Target, a DUF1871 family protein from Peribacillus: MAEDLYSQVQKLLENWDPFEVGADGYETEIAECMQAIYEVDSVEELSAKIINIYEFSFGEVIKIEDAKKIAAEILLLKEQSSCS

Starting design, a 93-residue minibinder: SAARRRRLLQYKLANEVYRQNLDRIERAARRAGIEDARSFFLRIANERGRREADKESRPLREANPDGPLSEAERRIYARIVLQIVLDAIEALQ

Predicted complex (target, then binder):
């Protein structure tokens, strides 16, 4: 059985580590991102949610271009999981 | 840097402490006339709470100066930050 979407996105976001706090520093943010990917379908919308989620937790603003890049990678994983 | 990483993790932990104690903090803030309880909590946590928690956790920090916050350090921070903020709110009454 293929690795589920949550595990794939979790690994992606842990490796991303945008504030360099370490892979295990984002448990809450990853859970919130998993909810967000089922609420929206565009890079624009998902990147905005990612920025808000991380800013709420860390008080730091992720650059829009970085958020769009990671949002696009997440949406690709979501699309691939629905094709199996 | 290790210091910046520690500050970001402490900020996140302050948010977790706030959420875990939301009802208590917001009731106290309302009694004291504080309109934005979360902003007040985070400000005091990052000014006084961090300093006091760092003092109490110094032996743990010296034993692991480059690592992330240990569980013991997190527990010290959470206890001290909550108490200091609640005391600060009470002092405004």

The site combines the target's helical residues T28, E29, E32, F56, S57 and F58 with loop residues F19, V21, G25, G59 and E60. The binder meets it mainly through helix 1. Every structure and outcome here is predicted, and none is measured. Each step edits the reference, the best design so far.

What happens with L to N at position 9, Y to R at 11 and N to Q at 15? L9 rests on target V21, Y11 lies against target S57, F58 and G59, and N15 hydrogen-bonds to the target backbone at F56 and S57. The modelled interaction gets weaker, so the starting design remains the reference. No reliable placement emerges; lost hydrophobic cover or crowding at 15 could be responsible.

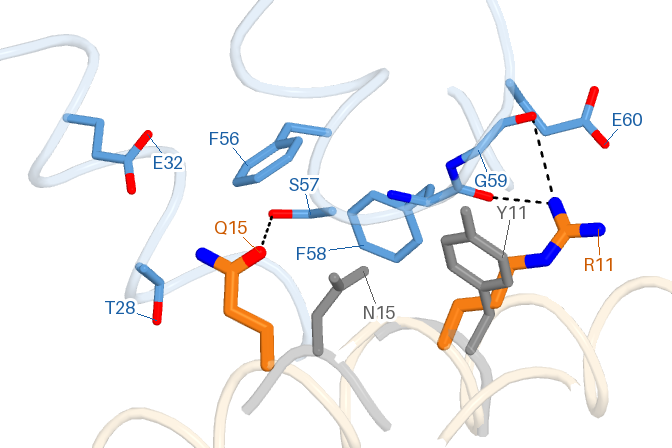
Y to R at 11 and N to Q at 15 near target F56, S57 and F58, with old side chains gray, new ones orange and target residues blue. Dashes in these pictures mark polar contacts in a single prediction; some don't hold up in repeat predictions, and the text doesn't count them.

How does the binder fare with R to M at position 4, L to M at 8, N to S at 15 and R to F at 19? L8 contacts target F19, V21 and E60, N15 bonds to the target backbone, and both arginines only graze the site. Predicted affinity is far lower. The binding geometry becomes uncertain, though trading two positive charges for hydrophobic groups may suit this acidic surface poorly.

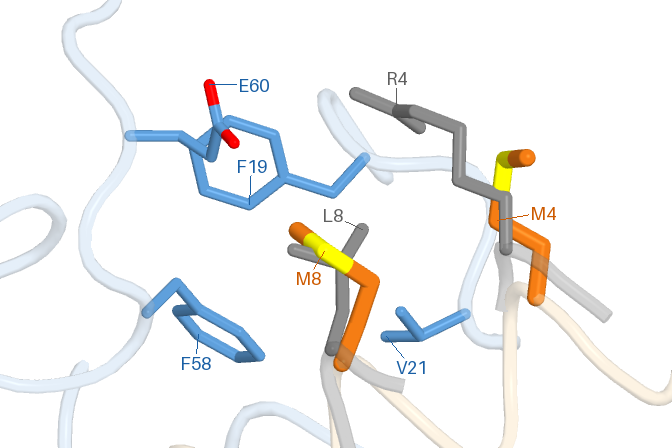
L to M at 8 and R to M at 4, with target F19, V21, F58 and E60.

What comes of Y to R at position 11, N to A at 15, N to Q at 46 and A to L at 63? Y11 and N15 engage the target's F56–G59 stretch; the other two have no lasting contact. This is a better predicted binder and becomes the reference. R11 hydrogen-bonds to the target backbone at F56 and S57, while A15 nestles against those residues. Binder R4 gains a bond to target F19's backbone and binder R19 a salt bridge to target E32, though binder R38 loses its backbone bond. R11 also appeared in the first step, so its benefit may depend on a compact neighbour at 15.

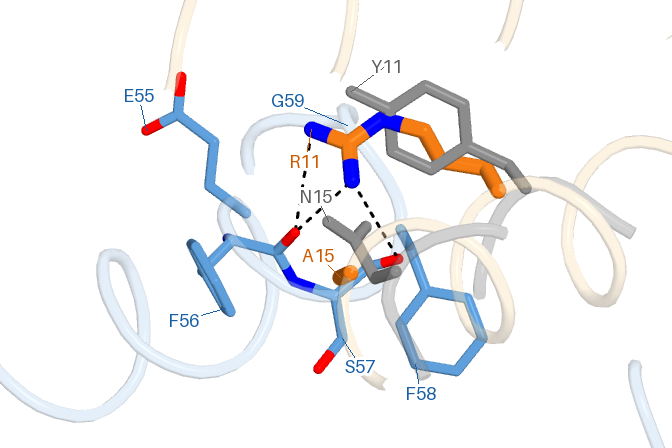
Y to R at 11 and N to A at 15, with target F56, S57 and F58.

What follows from L to N at position 8, R to N at 11 and R to Y at 38? L8 touches target V21, F58 and E60, R11 bonds to the target backbone, and R38 leans on target F56. The modelled interaction gets much weaker. N8, N11 and Y38 bond to the backbone of target F19, F58 and F56 respectively, but these bonds probably cannot repay the loss of leucine's packing and arginine's reach.

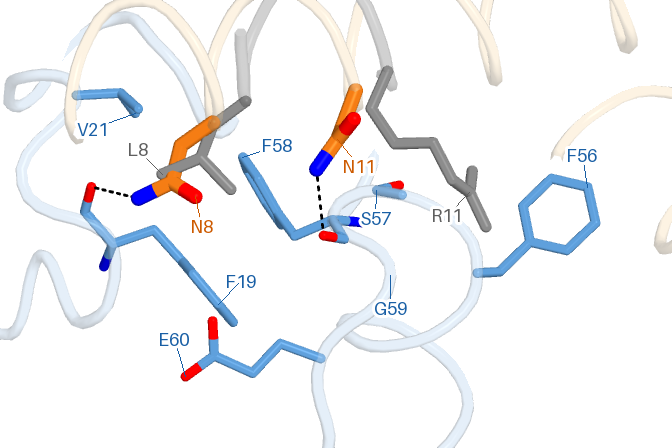
R to N at 11 and L to N at 8, with target F19, V21 and F58.

Where do R to H at position 5, A to P at 15 and E to A at 16 lead? The old residues respectively touch target V21, sit against target F56 and S57, and hydrogen-bond to target T28. Predicted affinity falls sharply, and the binder finds no dependable position. Proline is a natural suspect, since it breaks helical hydrogen bonding in the middle of the interface.

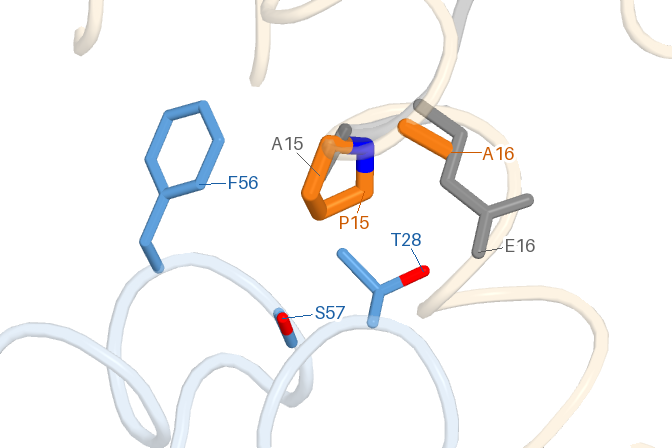
A to P at 15 and E to A at 16, with target T28, F56 and S57.

What about R to K at positions 7 and 11, A to I at 15 and R to E at 19? R7 has no regular partner, R11 and A15 meet target F56 and S57, and R19 pairs with target E32. The result is a much poorer predicted binder, with no trustworthy pose. Glutamate at 19 would face a like charge, and isoleucine may crowd alanine's spot.

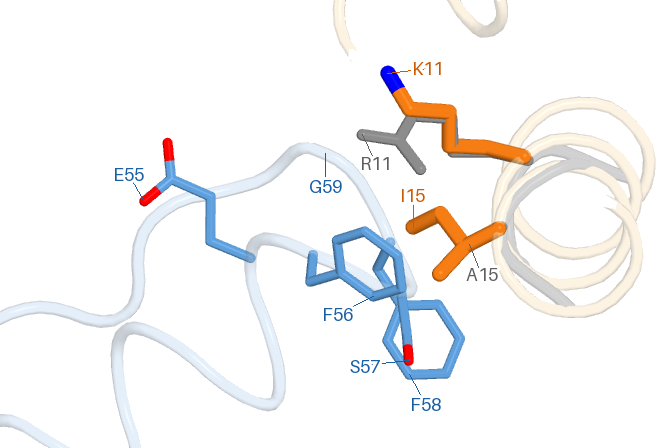
R to K at 11 and A to I at 15, overlaid on the earlier design's pose, with target F56, S57 and F58.

How do L to K at position 9, R to H at 11, R to E at 27 and E to A at 47 play out? L9 covers target V21, R11 bonds to the backbone of target F56 and S57, and the others lack steady contacts. Predicted affinity is lower. K9 scarcely reaches target V21, and H11 keeps only the S57 bond, so thinner contact at both positions is a plausible cause.

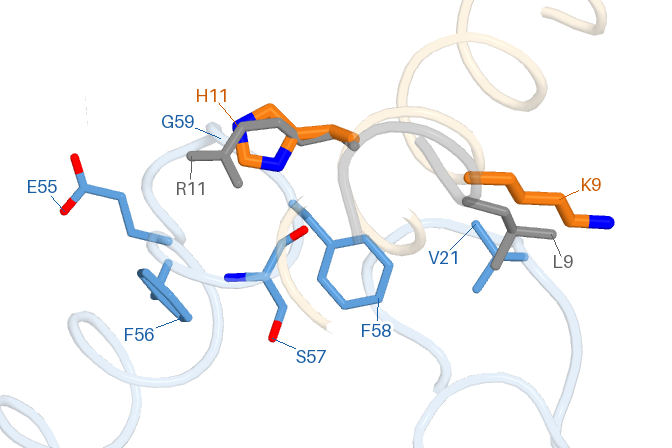
R to H at 11 and L to K at 9, with target V21, S57, F58 and G59.

What is the effect of R to S at position 4, L to F at 9, R to A at 11 and A to N at 15? R4 engages target F19 and E60, L9 touches target V21, and R11 and A15 meet target F56 and S57. The modelled interaction weakens greatly, leaving the placement unresolved. Serine and alanine probably cannot replace the arginines' long-reaching polar contacts.

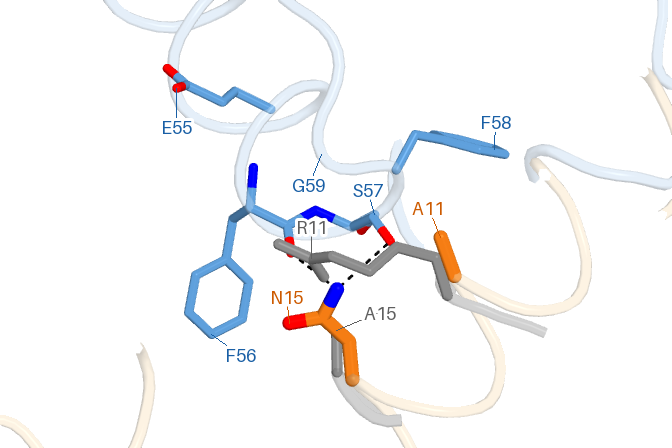
R to A at 11 and A to N at 15, with target F56, S57 and F58.

What if the edits are R to W at position 5, A to V at 15 and E to K at 16? R5 lies on target V21, A15 on target F56 and S57, and E16 bonds to target T28. Predicted affinity is much lower, and no convincing complex forms. Valine's branching may fit badly at 15, but the three effects cannot be separated.

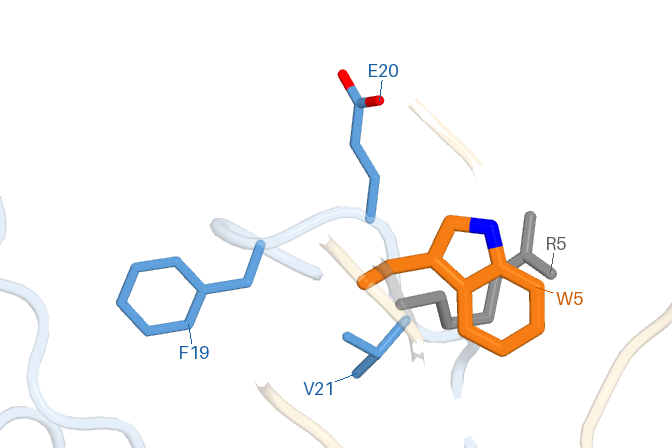
R to W at 5, with target F19, E20 and V21.

How does the design respond to R to M at position 7, R to S at 11, K to E at 12 and R to Q at 19? R7 is unengaged and R11 bonds to the target backbone. K12 bonds to target G25's backbone and pairs with target E29, while R19 pairs with target E32. This is a far poorer predicted binder, without a settled pose. Removing four positive charges and adding a negative one likely clashes with the target's glutamates.

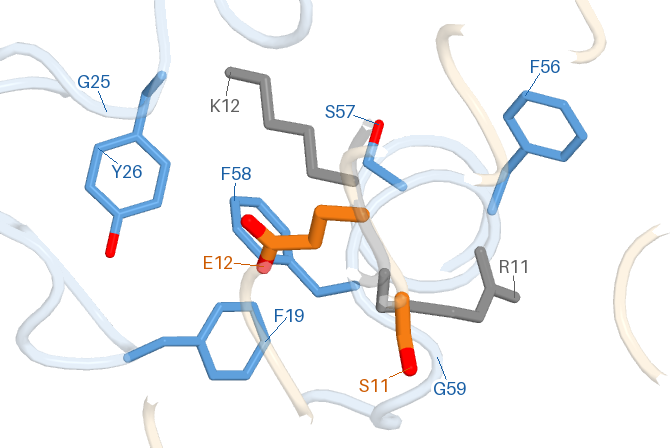
K to E at 12 and R to S at 11, overlaid on the earlier design's pose, with target G25, S57 and F58.

What results from R to Q at position 5, K to R at 12, A to V at 15 and R to N at 38? R5 contacts target V21, K12 links target G25, E29, S57 and F58, and A15 and R38 both touch target F56. The modelled interaction gets far weaker, and the arrangement is unclear. Position 12 keeps its charge, so shape may matter here, including the extra bulk at 15.

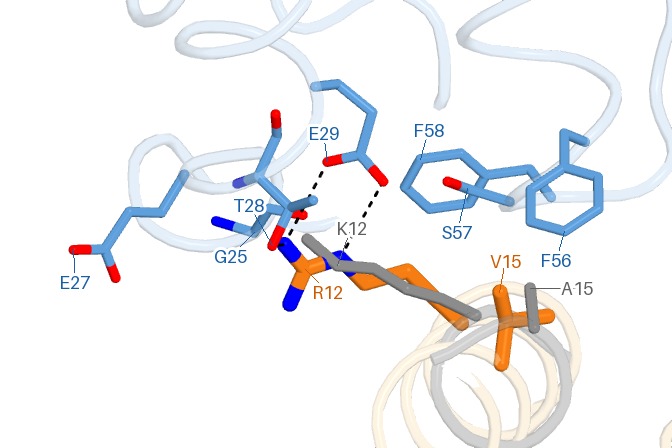
K to R at 12 and A to V at 15, with target G25, E29, F56 and S57.

What happens with R to E at position 7, Y to V at 18 and R to E at 31? Only Y18 has a steady contact, against target F56. Predicted affinity is higher, and this design becomes the reference. V18 still touches target F56, and neither glutamate engages the target. Binder R11 shifts its backbone bonding to target F58 and gains a salt bridge to target E60, while binder K12 gains one to target E27. A slight reseating may help, but the contacts do not reveal which edit is responsible.

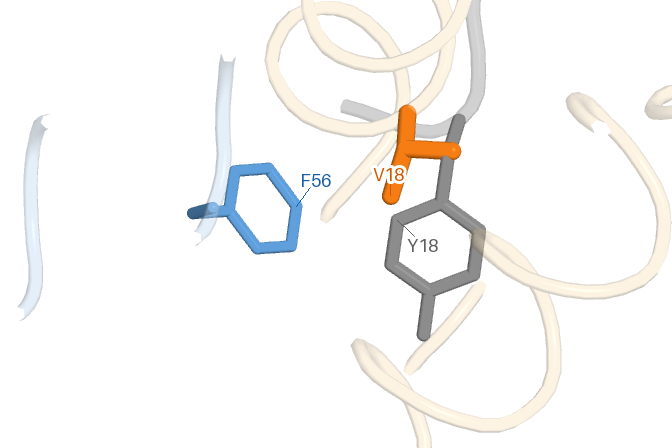
Y to V at 18, with target F56.

What comes of R to M at position 5, L to H at 9, R to E at 19 and L to F at 42? R5 and L9 touch target V21, with R5 also bonding to target E20's backbone. R19 now pairs with target E29 and E32, and L42 rests on target F56. Predicted affinity drops steeply, and no credible pose remains. Placing an acid beside two target glutamates is a likely contributor.

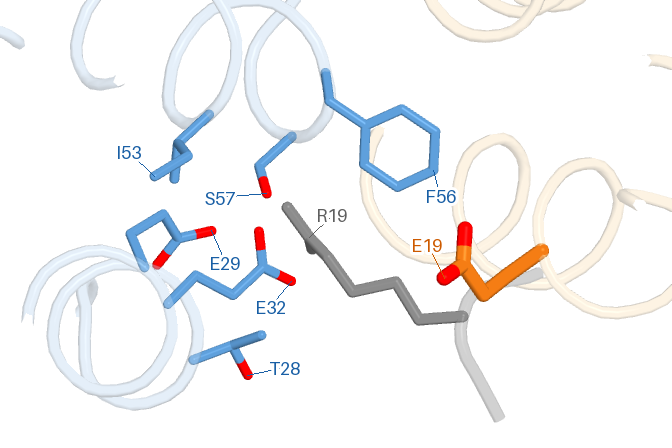
R to E at 19, with target T28, E29, E32 and S57.

What does L to V at position 42 do alone? L42 sits in helix 2, against target F56. The modelled interaction is essentially unchanged, and the reference stays. V42 preserves that contact, suggesting leucine's extra carbon adds little.

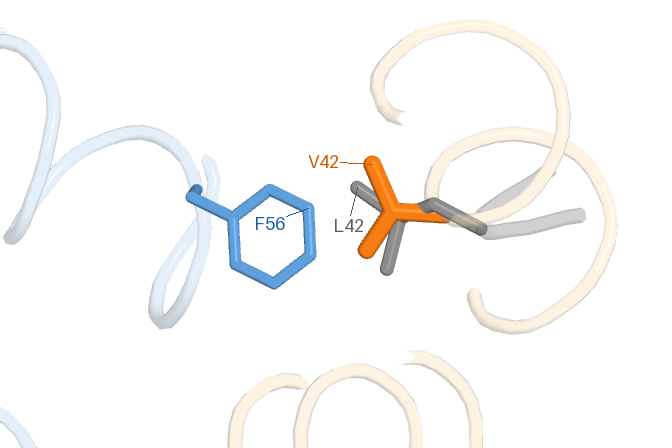
L to V at 42, with target F56.

How about R to W at positions 4 and L to W at 8, with L to Y at 9 and L to F at 42? R4 brushes target E60, L8 and L9 cover target V21, L8 also meets target F58, and L42 touches target F56. The variant is a much poorer predicted binder and cannot be placed reliably. Three large rings on helix 1 may overfill the space beside the target's loop.

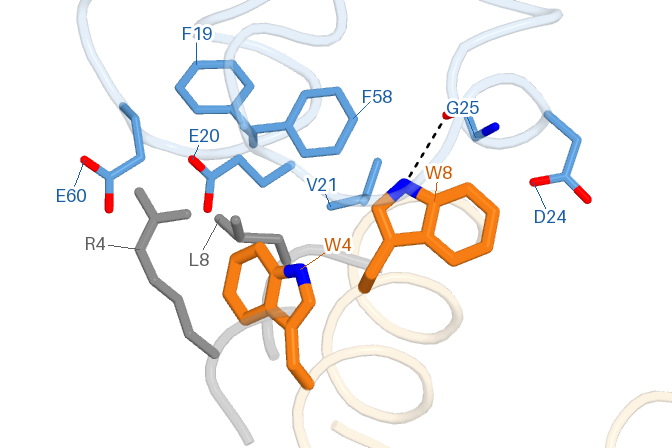
L to W at 8 and R to W at 4, with target F19, V21, F58 and E60.

Where do R to L at position 5, E to L at 16 and R to H at 19 take the design? R5 engages target E20 and V21, E16 bonds to target T28, and R19 reaches target E29, E32 and S57. The modelled interaction gets much weaker. L5 keeps only its packing, and L16 hardly meets target T28. H19 hydrogen-bonds to target E32 but forms neither salt bridge. The depleted polar network probably explains the decline.

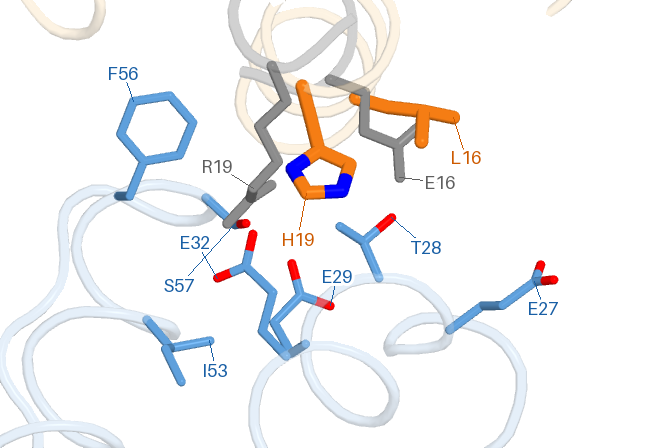
R to H at 19 and E to L at 16, with target T28, E29, E32 and S57.

What does L to W at position 42 do alone? L42 contacts only target F56. The modelled interaction gets stronger, making this the reference. W42 lies against target F56 and G59 and hydrogen-bonds to F56's backbone, while binder R38 regains contact with F56. The gain belongs to this edit, probably because tryptophan combines a broad ring with a hydrogen-bond donor, which leucine, valine and phenylalanine side chains lack.

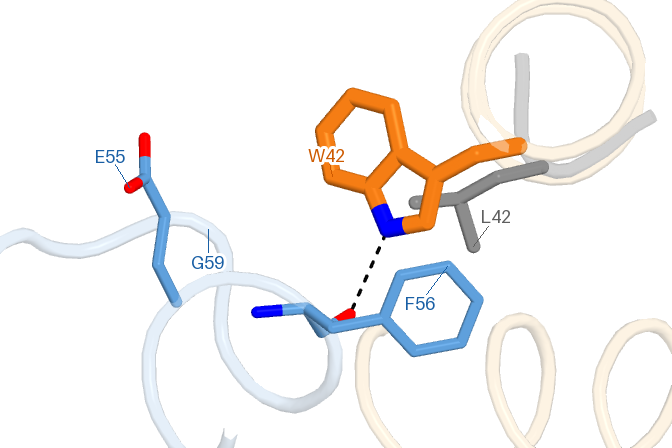
L to W at 42, with target E55, F56 and G59.

What follows from R to M at position 11, R to I at 19 and R to K at 38? R11 engages target F58 and E60, R19 pairs with target E29 and E32 and bonds to target I53 and S57, and R38 touches target F56. Predicted affinity is far lower. M11 still packs against target F58, and I19 and K38 against target F56, but the salt bridges and hydrogen bonds at 11 and 19 vanish. Packing alone appears insufficient there.

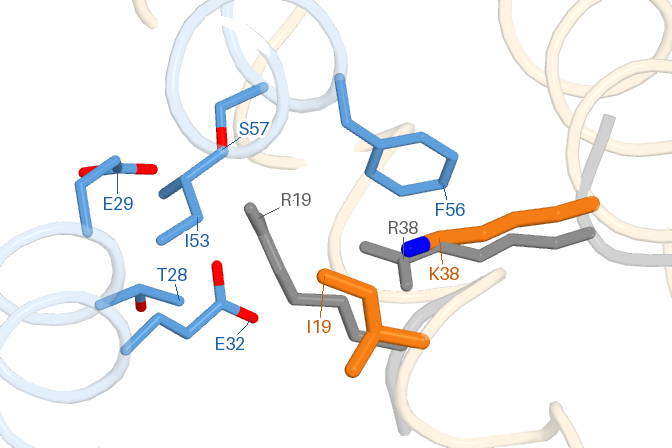
R to I at 19 and R to K at 38, with target E29, E32, F56 and S57.

The best design overall carries forward E7, R11, A15, V18, E31, W42, Q46 and L63. It is a far better predicted binder than the start, with a confidently modelled interface.

Final design: SAARRRELLQRKLAAEVVRQNLDRIERAAREAGIEDARSFFWRIAQERGRREADKESRPLRELNPDGPLSEAERRIYARIVLQIVLDAIEALQ

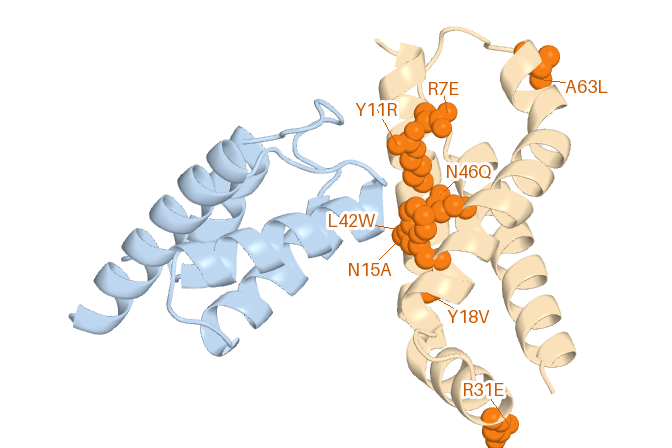
The final complex, with the target pale blue, the binder pale orange and side chains that differ from the start as orange spheres.

Against this target, the predictions favor long, positive side chains facing its glutamates: binder R4 and R11 toward E60, K12 toward E29, and R19 toward E29 and E32. Binder R11, K12 and R19 also bond to the target backbone, and binder E16 bonds to target T28. Binder R5, L8 and L9 cover target V21. Around target F56, the favored set is a small alanine at 15, valine at 18, arginine at 38 and tryptophan at 42.

The predictions disfavor acidic or neutral replacements at 12 and 19, larger residues or proline at 15, and polar or bulky aromatic residues at 8 and 9. These cautions come from grouped edits, so each is an inference; only tryptophan at 42 shows a predicted gain on its own.